# Nanobody design against a peptidase M15A C-terminal domain-containing protein

The target was a peptidase M15A C-terminal domain-containing protein, and the binder was a nanobody (VHH), numbered sequentially along its chain. Everything said here about structure and binding comes from computational prediction, not measurement.

Target sequence: MKTKDSSVETKFHPLLTSLLFSFDAMYRKWGGEITITSGSEHTTRHGKTSLHYATPACAVDTRIWDVIVSKGSLAGTIIHAQEQYEALLVMRDLFCKREGIPSSWIDVILEKDHIHTEYQPKREGS

Starting nanobody: QVQLQESGGGLVQPGGSLRLSCAASGTISSNSTGGWYRQAPGKERELVASILGSIIPFYAESVEGRFTISRDNVKNTLYLQMNSLKPEDTAMYYCRDIRGKSWGQGTQVTVSS

The target site was mostly helical, taking in M26, K29, W30 and much of the stretch from Q82 to K97, with a strand (T77 to I79) and loop residues such as S73, L74 and P102 alongside. The starting nanobody had no reliable docked position. Each step mutated the best design so far, called the reference, and was compared with it.

Step 1. Changing L to I at position 52 and I to N at position 55 in CDR2, with R to E at position 99 in CDR3, pushed predicted binding downward. Neither design docked convincingly, so no contacts could explain the decline. The starting design remained the reference.

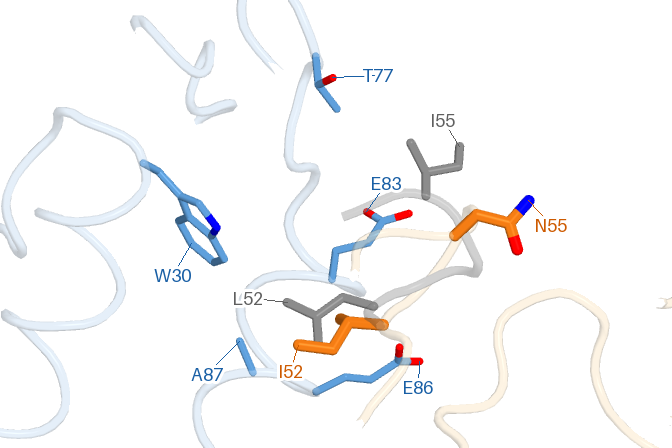
Positions 52 (L to I) and 55 (I to N) near target W30, T77, E83, E86 and A87, with old side chains gray, new ones orange and target residues blue, as in all close-ups. Throughout, dashed lines are the polar contacts of just the one model drawn; only those that persist from model to model count as bonds in the text.

Step 2. Following S to P at position 50 and F to E at position 58, both in CDR2, predicted binding was reduced. The pose was again uncertain. Proline restricts the backbone and glutamate replaced a hydrophobic ring with a charge, but neither could be singled out, and both were dropped.

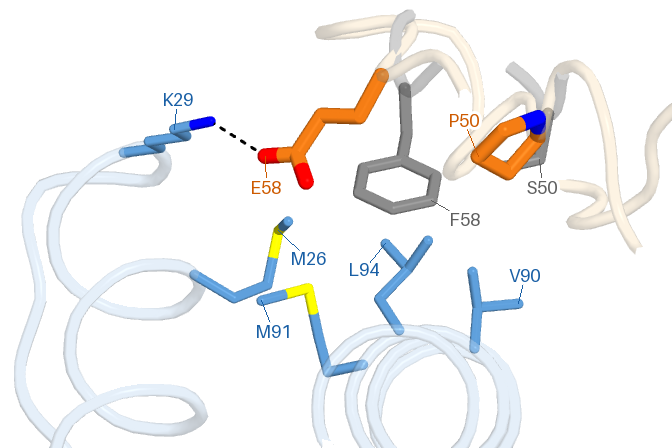
Positions 50 (S to P) and 58 (F to E) near target M26, K29, V90, M91 and L94, with the old binder laid onto the new pose.

Step 3. With I to K at position 55 in CDR2, binding rose, per the model. The nanobody now settled into a defined pose, with its K55 against target L74. Lysine can lay its carbon chain on a leucine while leaving its charge in water, which may have suited this loop. The variant became the reference.

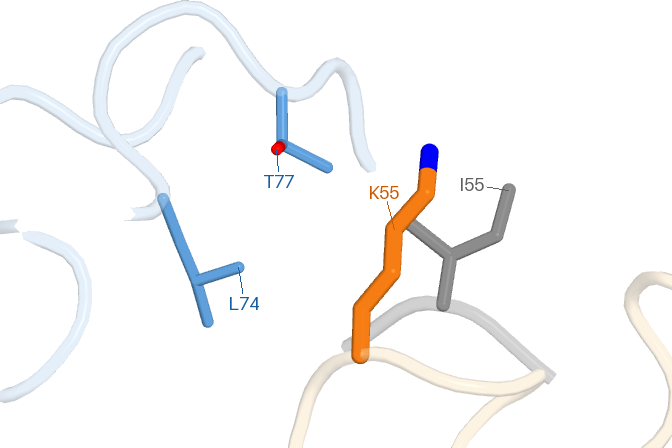
Position 55 (I to K) with target L74 and T77.

Step 4. Combining K to R at position 55, F to P at position 58 and R to T at position 99 sent predicted binding sharply downward. No dependable pose remained. In the reference, K55 had touched target L74, F58 had rested on M26, A87 and V90, and R99 had formed salt bridges with E83 and E86. Both hydrophobic and charged contacts were at stake, so the cause was unresolved, and the set was discarded.

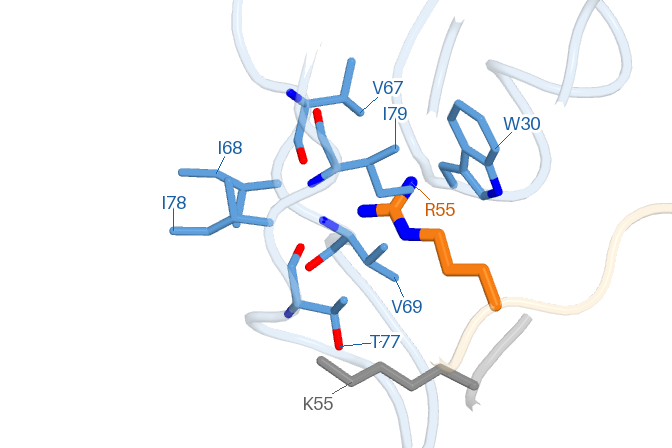
Position 55 (K to R) near target W30, V67 to V69 and T77 to I79, with the variant laid onto the earlier pose.

Step 5. After S to E at position 32 in CDR1, L to I at position 52 and F to P at position 58, predicted binding was greatly reduced. Docking again became uncertain. The binder's S32 had grazed target E86, so a glutamate there may have been repelled, while proline removed the F58 ring from its hydrophobic patch. None of these mutations was isolated, and the reference stood.

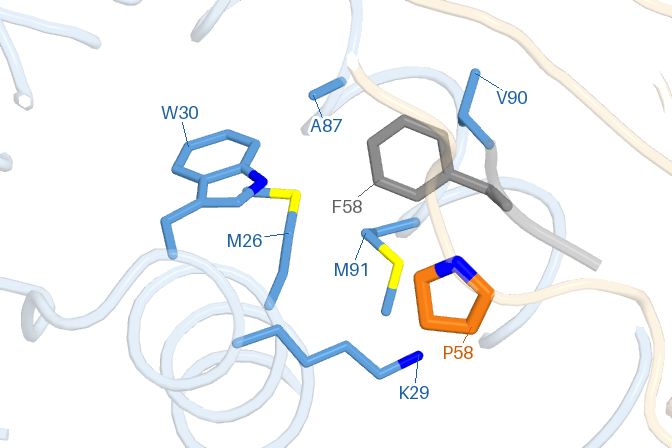
Position 58 (F to P) near target M26, K29, W30, A87, V90 and M91, with the variant laid onto the earlier pose.

Step 6. With L to E at position 52 alone, binding dropped steeply in the model. The binder's L52 had lain against target E83, whereas the variant had no settled pose. Placing a carboxylate beside that acid, and partly away from water, was probably costly. Leucine was retained.

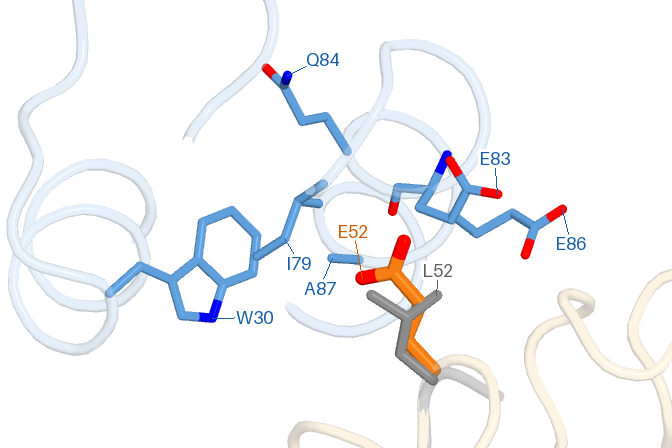
Position 52 (L to E) near target W30, I79, E83, Q84, E86 and A87, with the variant laid onto the earlier pose.

Step 7. Changing N to R at position 31 in CDR1 moved predicted binding upward. Asparagine had simply rested against target E83. Arginine kept that contact and added a salt bridge to E83 and a hydrogen bond to the backbone of target I78. Its length and positive charge appeared well matched to this junction of strand and acidic helix, and it entered the reference.

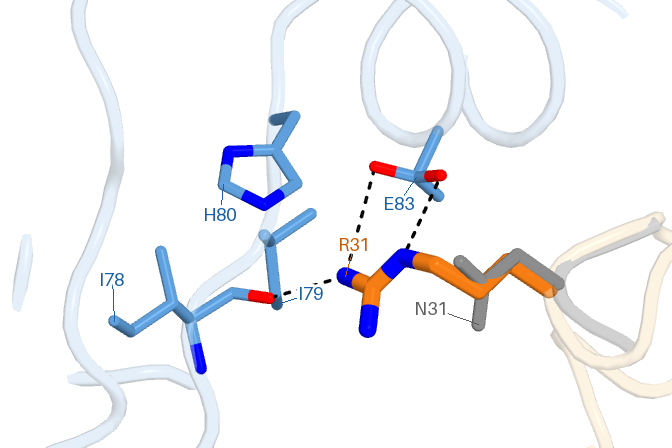
Position 31 (N to R) with target I78, I79, H80 and E83.

Step 8. Following I to V at position 98 in CDR3, computed binding was much reduced. Isoleucine had sat firmly on target E86, but valine only brushed E86 and L89. The binder's L47 also lost target V90, and its F58 lost M91. Removing a single carbon seemed to loosen the fit along the helix, so isoleucine stayed.

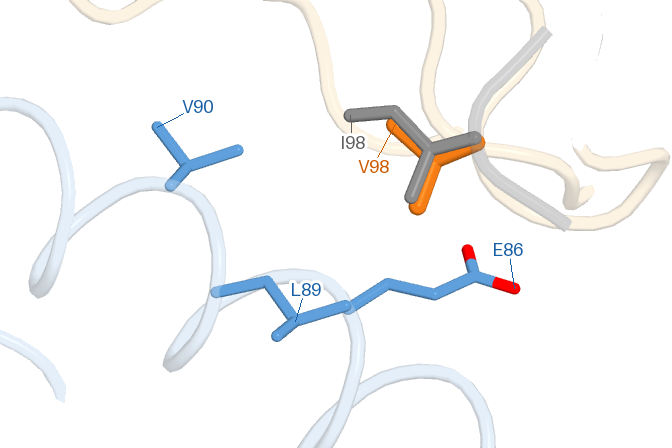
Position 98 (I to V) with target E86, L89 and V90.

Step 9. With T to S at position 33 in CDR1 and L to V at position 52, binding held about steady, per the model. Serine kept a hydrogen bond to target E86 but lacked threonine's packing and backbone hydrogen bond there. Valine extended the contact from target E83 to E86 and A87, while the binder's R31 and Y37 lost their hydrogen bonds to I78 and D93. Gains and losses may have cancelled, and the reference was unchanged.

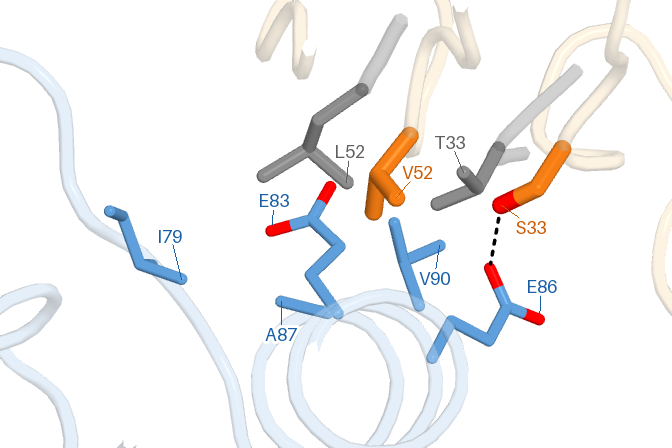
Positions 33 (T to S) and 52 (L to V) with target I79, E83, E86, A87 and V90.

Step 10. Changing L to R at position 52 drove predicted binding far downward. The leucine's contact with target E83 gave way to an uncertain pose, even though arginine could in principle pair with that acid. Taken with step 6, this suggested a confined spot that tolerated neither charge. The mutation was not kept.

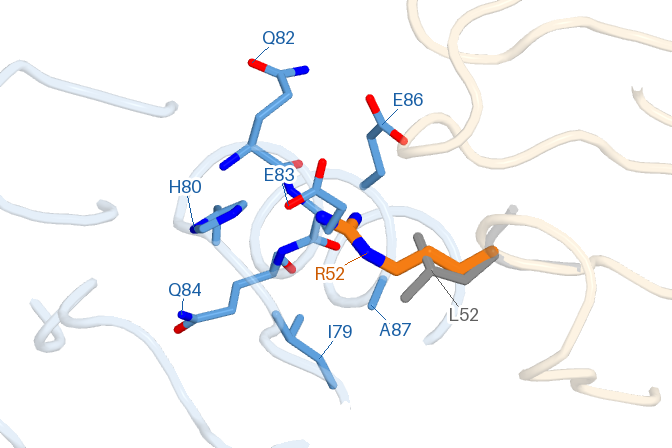
Position 52 (L to R) near target I79, H80, Q82 to Q84, E86 and A87, with the variant laid onto the earlier pose.

Step 11. Following S to W at position 50, predicted binding was reduced. Both residues touched target V90, but with tryptophan the nanobody shifted. Its L52 gained E86 and A87, while its R31 and Y37 lost their hydrogen bonds to I78 and D93. The large ring probably had too little room, and serine stayed.

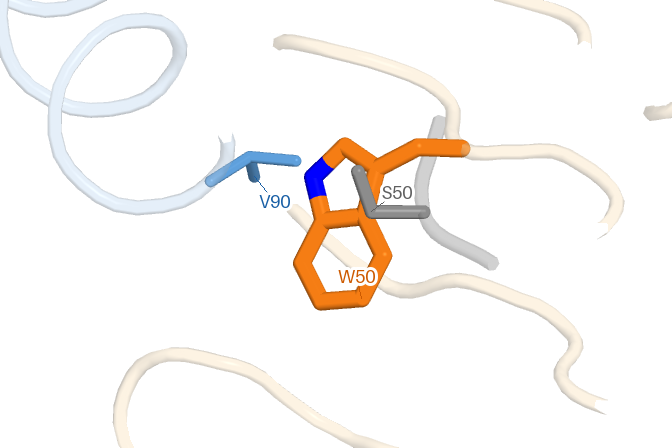
Position 50 (S to W) with target V90.

Step 12. With R to L at position 99, modelled binding dropped a long way. Arginine had lain along target Q82 and E86 and formed salt bridges with E83 and E86, whereas leucine merely touched Y85 and E86. The pose moved, and the binder's R31 lost its hold on I78 and E83. New packing by L52 and I98 did not compensate, suggesting that positive charge here helped anchor the binder. R99 was retained.

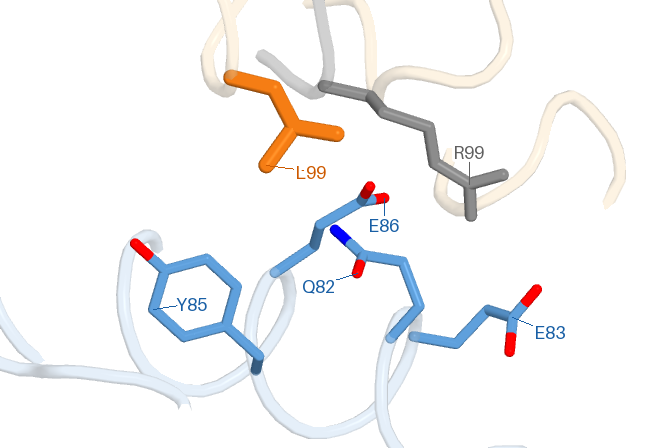
Position 99 (R to L) with target Q82, E83, Y85 and E86.

Step 13. Pairing I to L at position 56 in CDR2 with I to F at position 98 pushed predicted binding upward. Position 56 kept target L74 but gave up I79, while position 98 spread from E86 onto L89 and V90. The binder's Y37 also gained packing on D93, and its F58 on K29 and L94. Fuller coverage of the helix by the ring was a plausible reason, although the mutations were not tested apart. Both were carried forward.

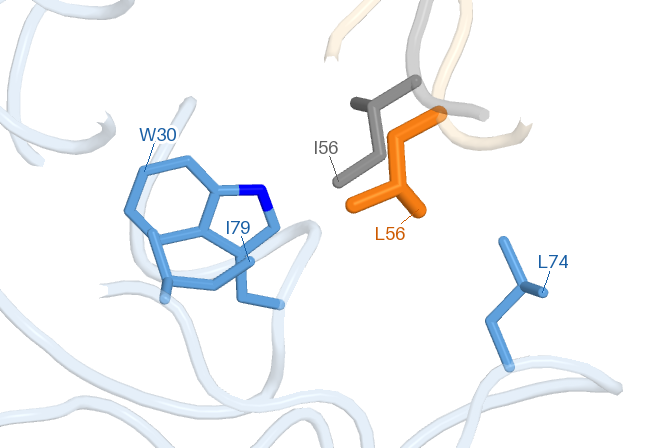
Position 56 (I to L) with target W30, L74 and I79.

Step 14. After R to I at position 31, K to M at position 55 and F to K at position 98, predicted binding was greatly reduced. I31 and M55 made no lasting contact, forfeiting the links to target I78, E83 and L74. K98 formed a salt bridge with E86 but left L89 and V90. The nanobody shifted, gaining some CDR2 contacts while T33 and Y37 lost their hydrogen bonds to E86 and D93. The new salt bridge apparently could not offset these losses, and the set was dropped.

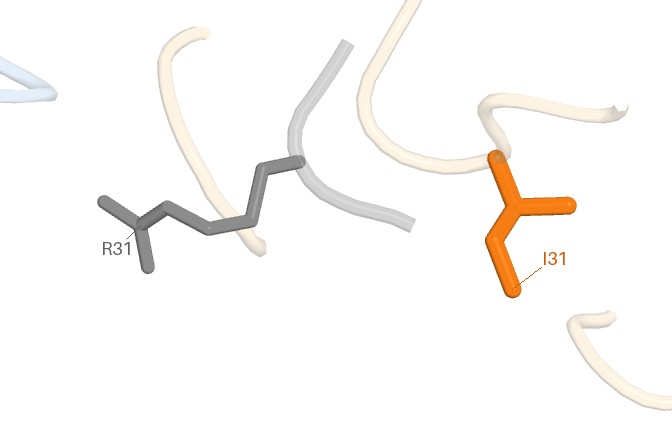
Position 31 (R to I), with the old binder laid onto the new pose and no target residue close enough to draw.

Step 15. With K to R at position 101 in CDR3, binding stayed about level in the model. Neither side chain engaged the target consistently, and the charge was conserved, so the interface probably changed little. The reference kept lysine.

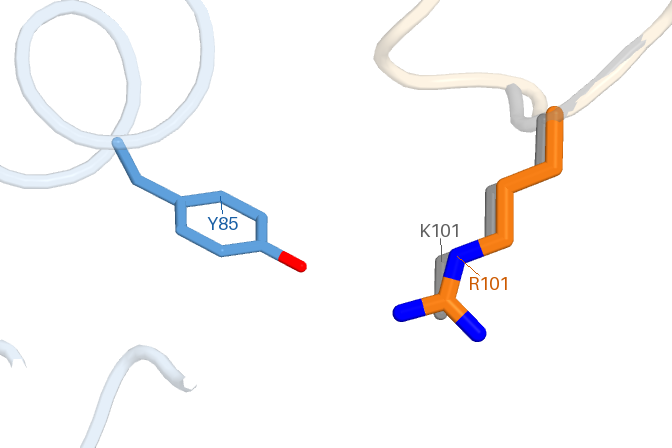
Position 101 (K to R) with target Y85.

Step 16. Changing L to I at position 52, G to L at position 53 and F to I at position 58, all in CDR2, pushed predicted binding strongly upward. Position 52 moved from target I79 and E83 to M26 and A87. Where glycine had made no stable contact, L53 reached L74 and E83. I58 kept M26, K29 and V90 but released M91 and L94. In the framework, E44 gained target P102 and L47 gained D93, although Y37 lost its packing on D93 and R96 its salt bridge to it. The aliphatic side chains seemed to fit the surface better as a group, with no one mutation shown to be responsible. All three joined the reference.

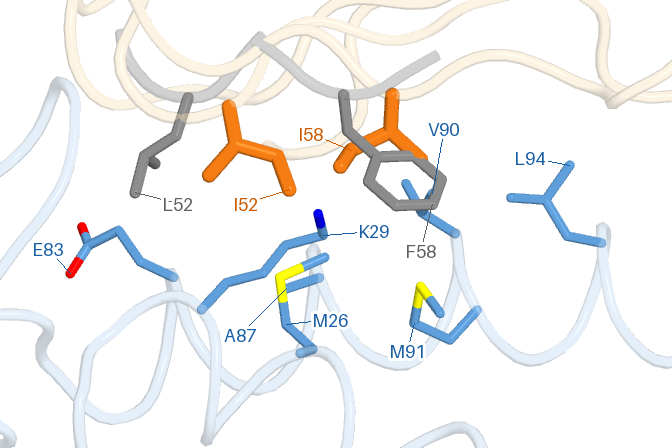
Positions 52 (L to I) and 58 (F to I) with target M26, K29, E83, A87, V90, M91 and L94.

Step 17. Following L to M at position 53, predicted binding was essentially unaltered. Methionine kept the contacts with target L74 and E83 and added I79. Either hydrophobic chain seemed able to fill this space, and leucine stayed.

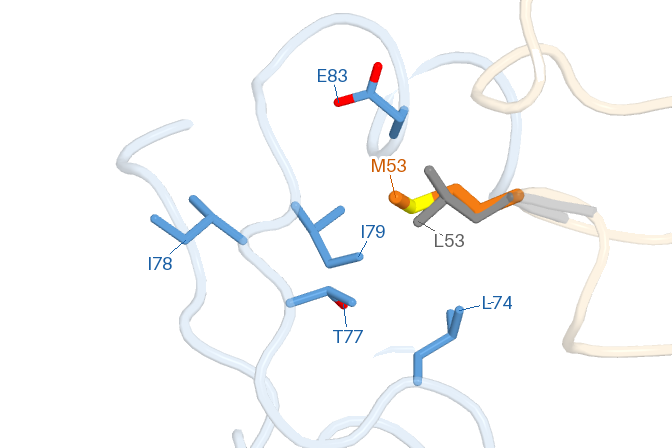
Position 53 (L to M) with target L74, T77, I78, I79 and E83.

Step 18. With S to G at position 32, I to K at position 58 and F to I at position 98, binding fell, per the model. Position 32 still only grazed target E86. K58 kept M26 but lost K29 and V90, and I98 kept E86 but lost L89 and V90. The binder's I52 picked up V90, its L56 moved from L74 to M26 and K29, and its R99 left Q82. Thinner hydrophobic cover, or a lysine placed near target K29, could have explained the decline. The set was discarded.

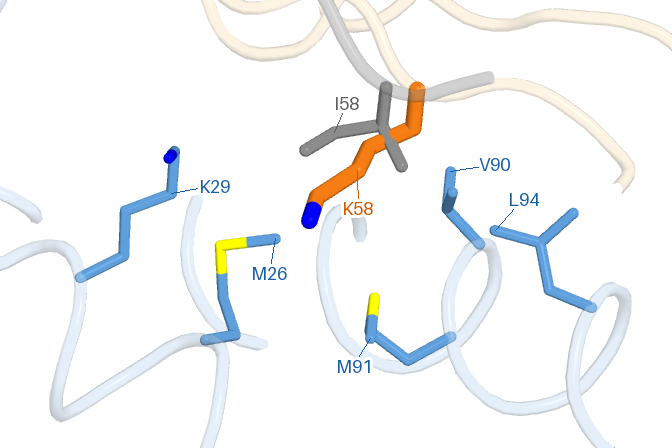
Position 58 (I to K) with target M26, K29, V90, M91 and L94.

Step 19. Changing S to M at position 32 moved predicted binding downward. Both residues made only glancing contact with target E86, so the contacts did not account for the result. Serine was retained.

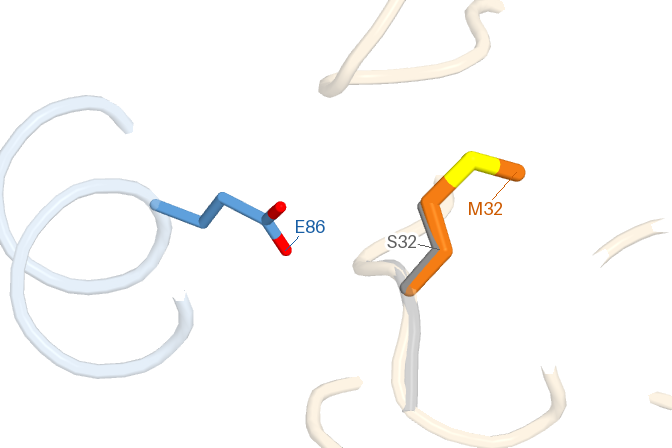
Position 32 (S to M) with target E86.

The best design overall came from step 16. It differed from the start at R31, I52, L53, K55, L56, I58 and F98, with a confidently modelled interface and far better predicted binding.

Final nanobody: QVQLQESGGGLVQPGGSLRLSCAASGTISSRSTGGWYRQAPGKERELVASIILSKLPIYAESVEGRFTISRDNVKNTLYLQMNSLKPEDTAMYYCRDFRGKSWGQGTQVTVSS

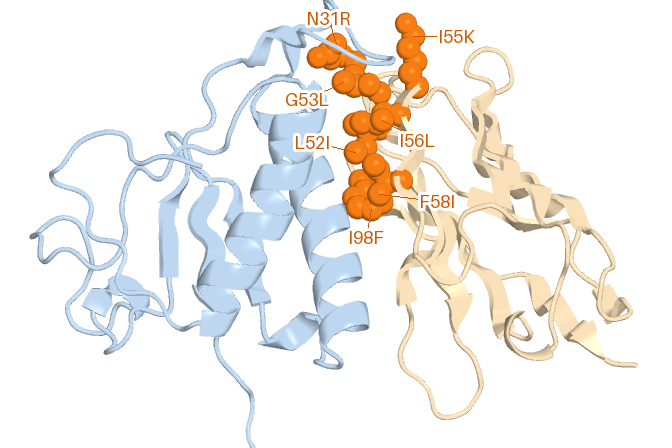
The final complex, with the target pale blue, the binder pale orange and side chains that differ from the start as orange spheres.

For this target, the predictions favored positive and polar side chains facing the acidic helix. The binder's R31 paired with target E83 and reached the I78 backbone, R99 paired with E83 and E86, and T33 hydrogen bonded to E86. Framework residues extended this, with Y37 bonding to target D93, E46 pairing with K97, and L47 lying on V90, D93 and L94.

Beside these, the predictions favored closely fitted hydrophobic packing: aliphatic residues at binder positions 52 and 58 over the patch formed by target M26, A87 and V90, leucine or methionine at 53, and a large hydrophobic residue such as phenylalanine at 98 over L89 and V90. The binder's K55 and L56 covered target L74, with the K55 backbone bonding to S73, and serine suited positions 32 and 50.

The predictions disfavored either charge at position 52, tryptophan at 50, methionine at 32, valine at 98 and loss of the arginine at 99. Proline or a charged residue at 58 appeared only in poorer designs, though always alongside other mutations.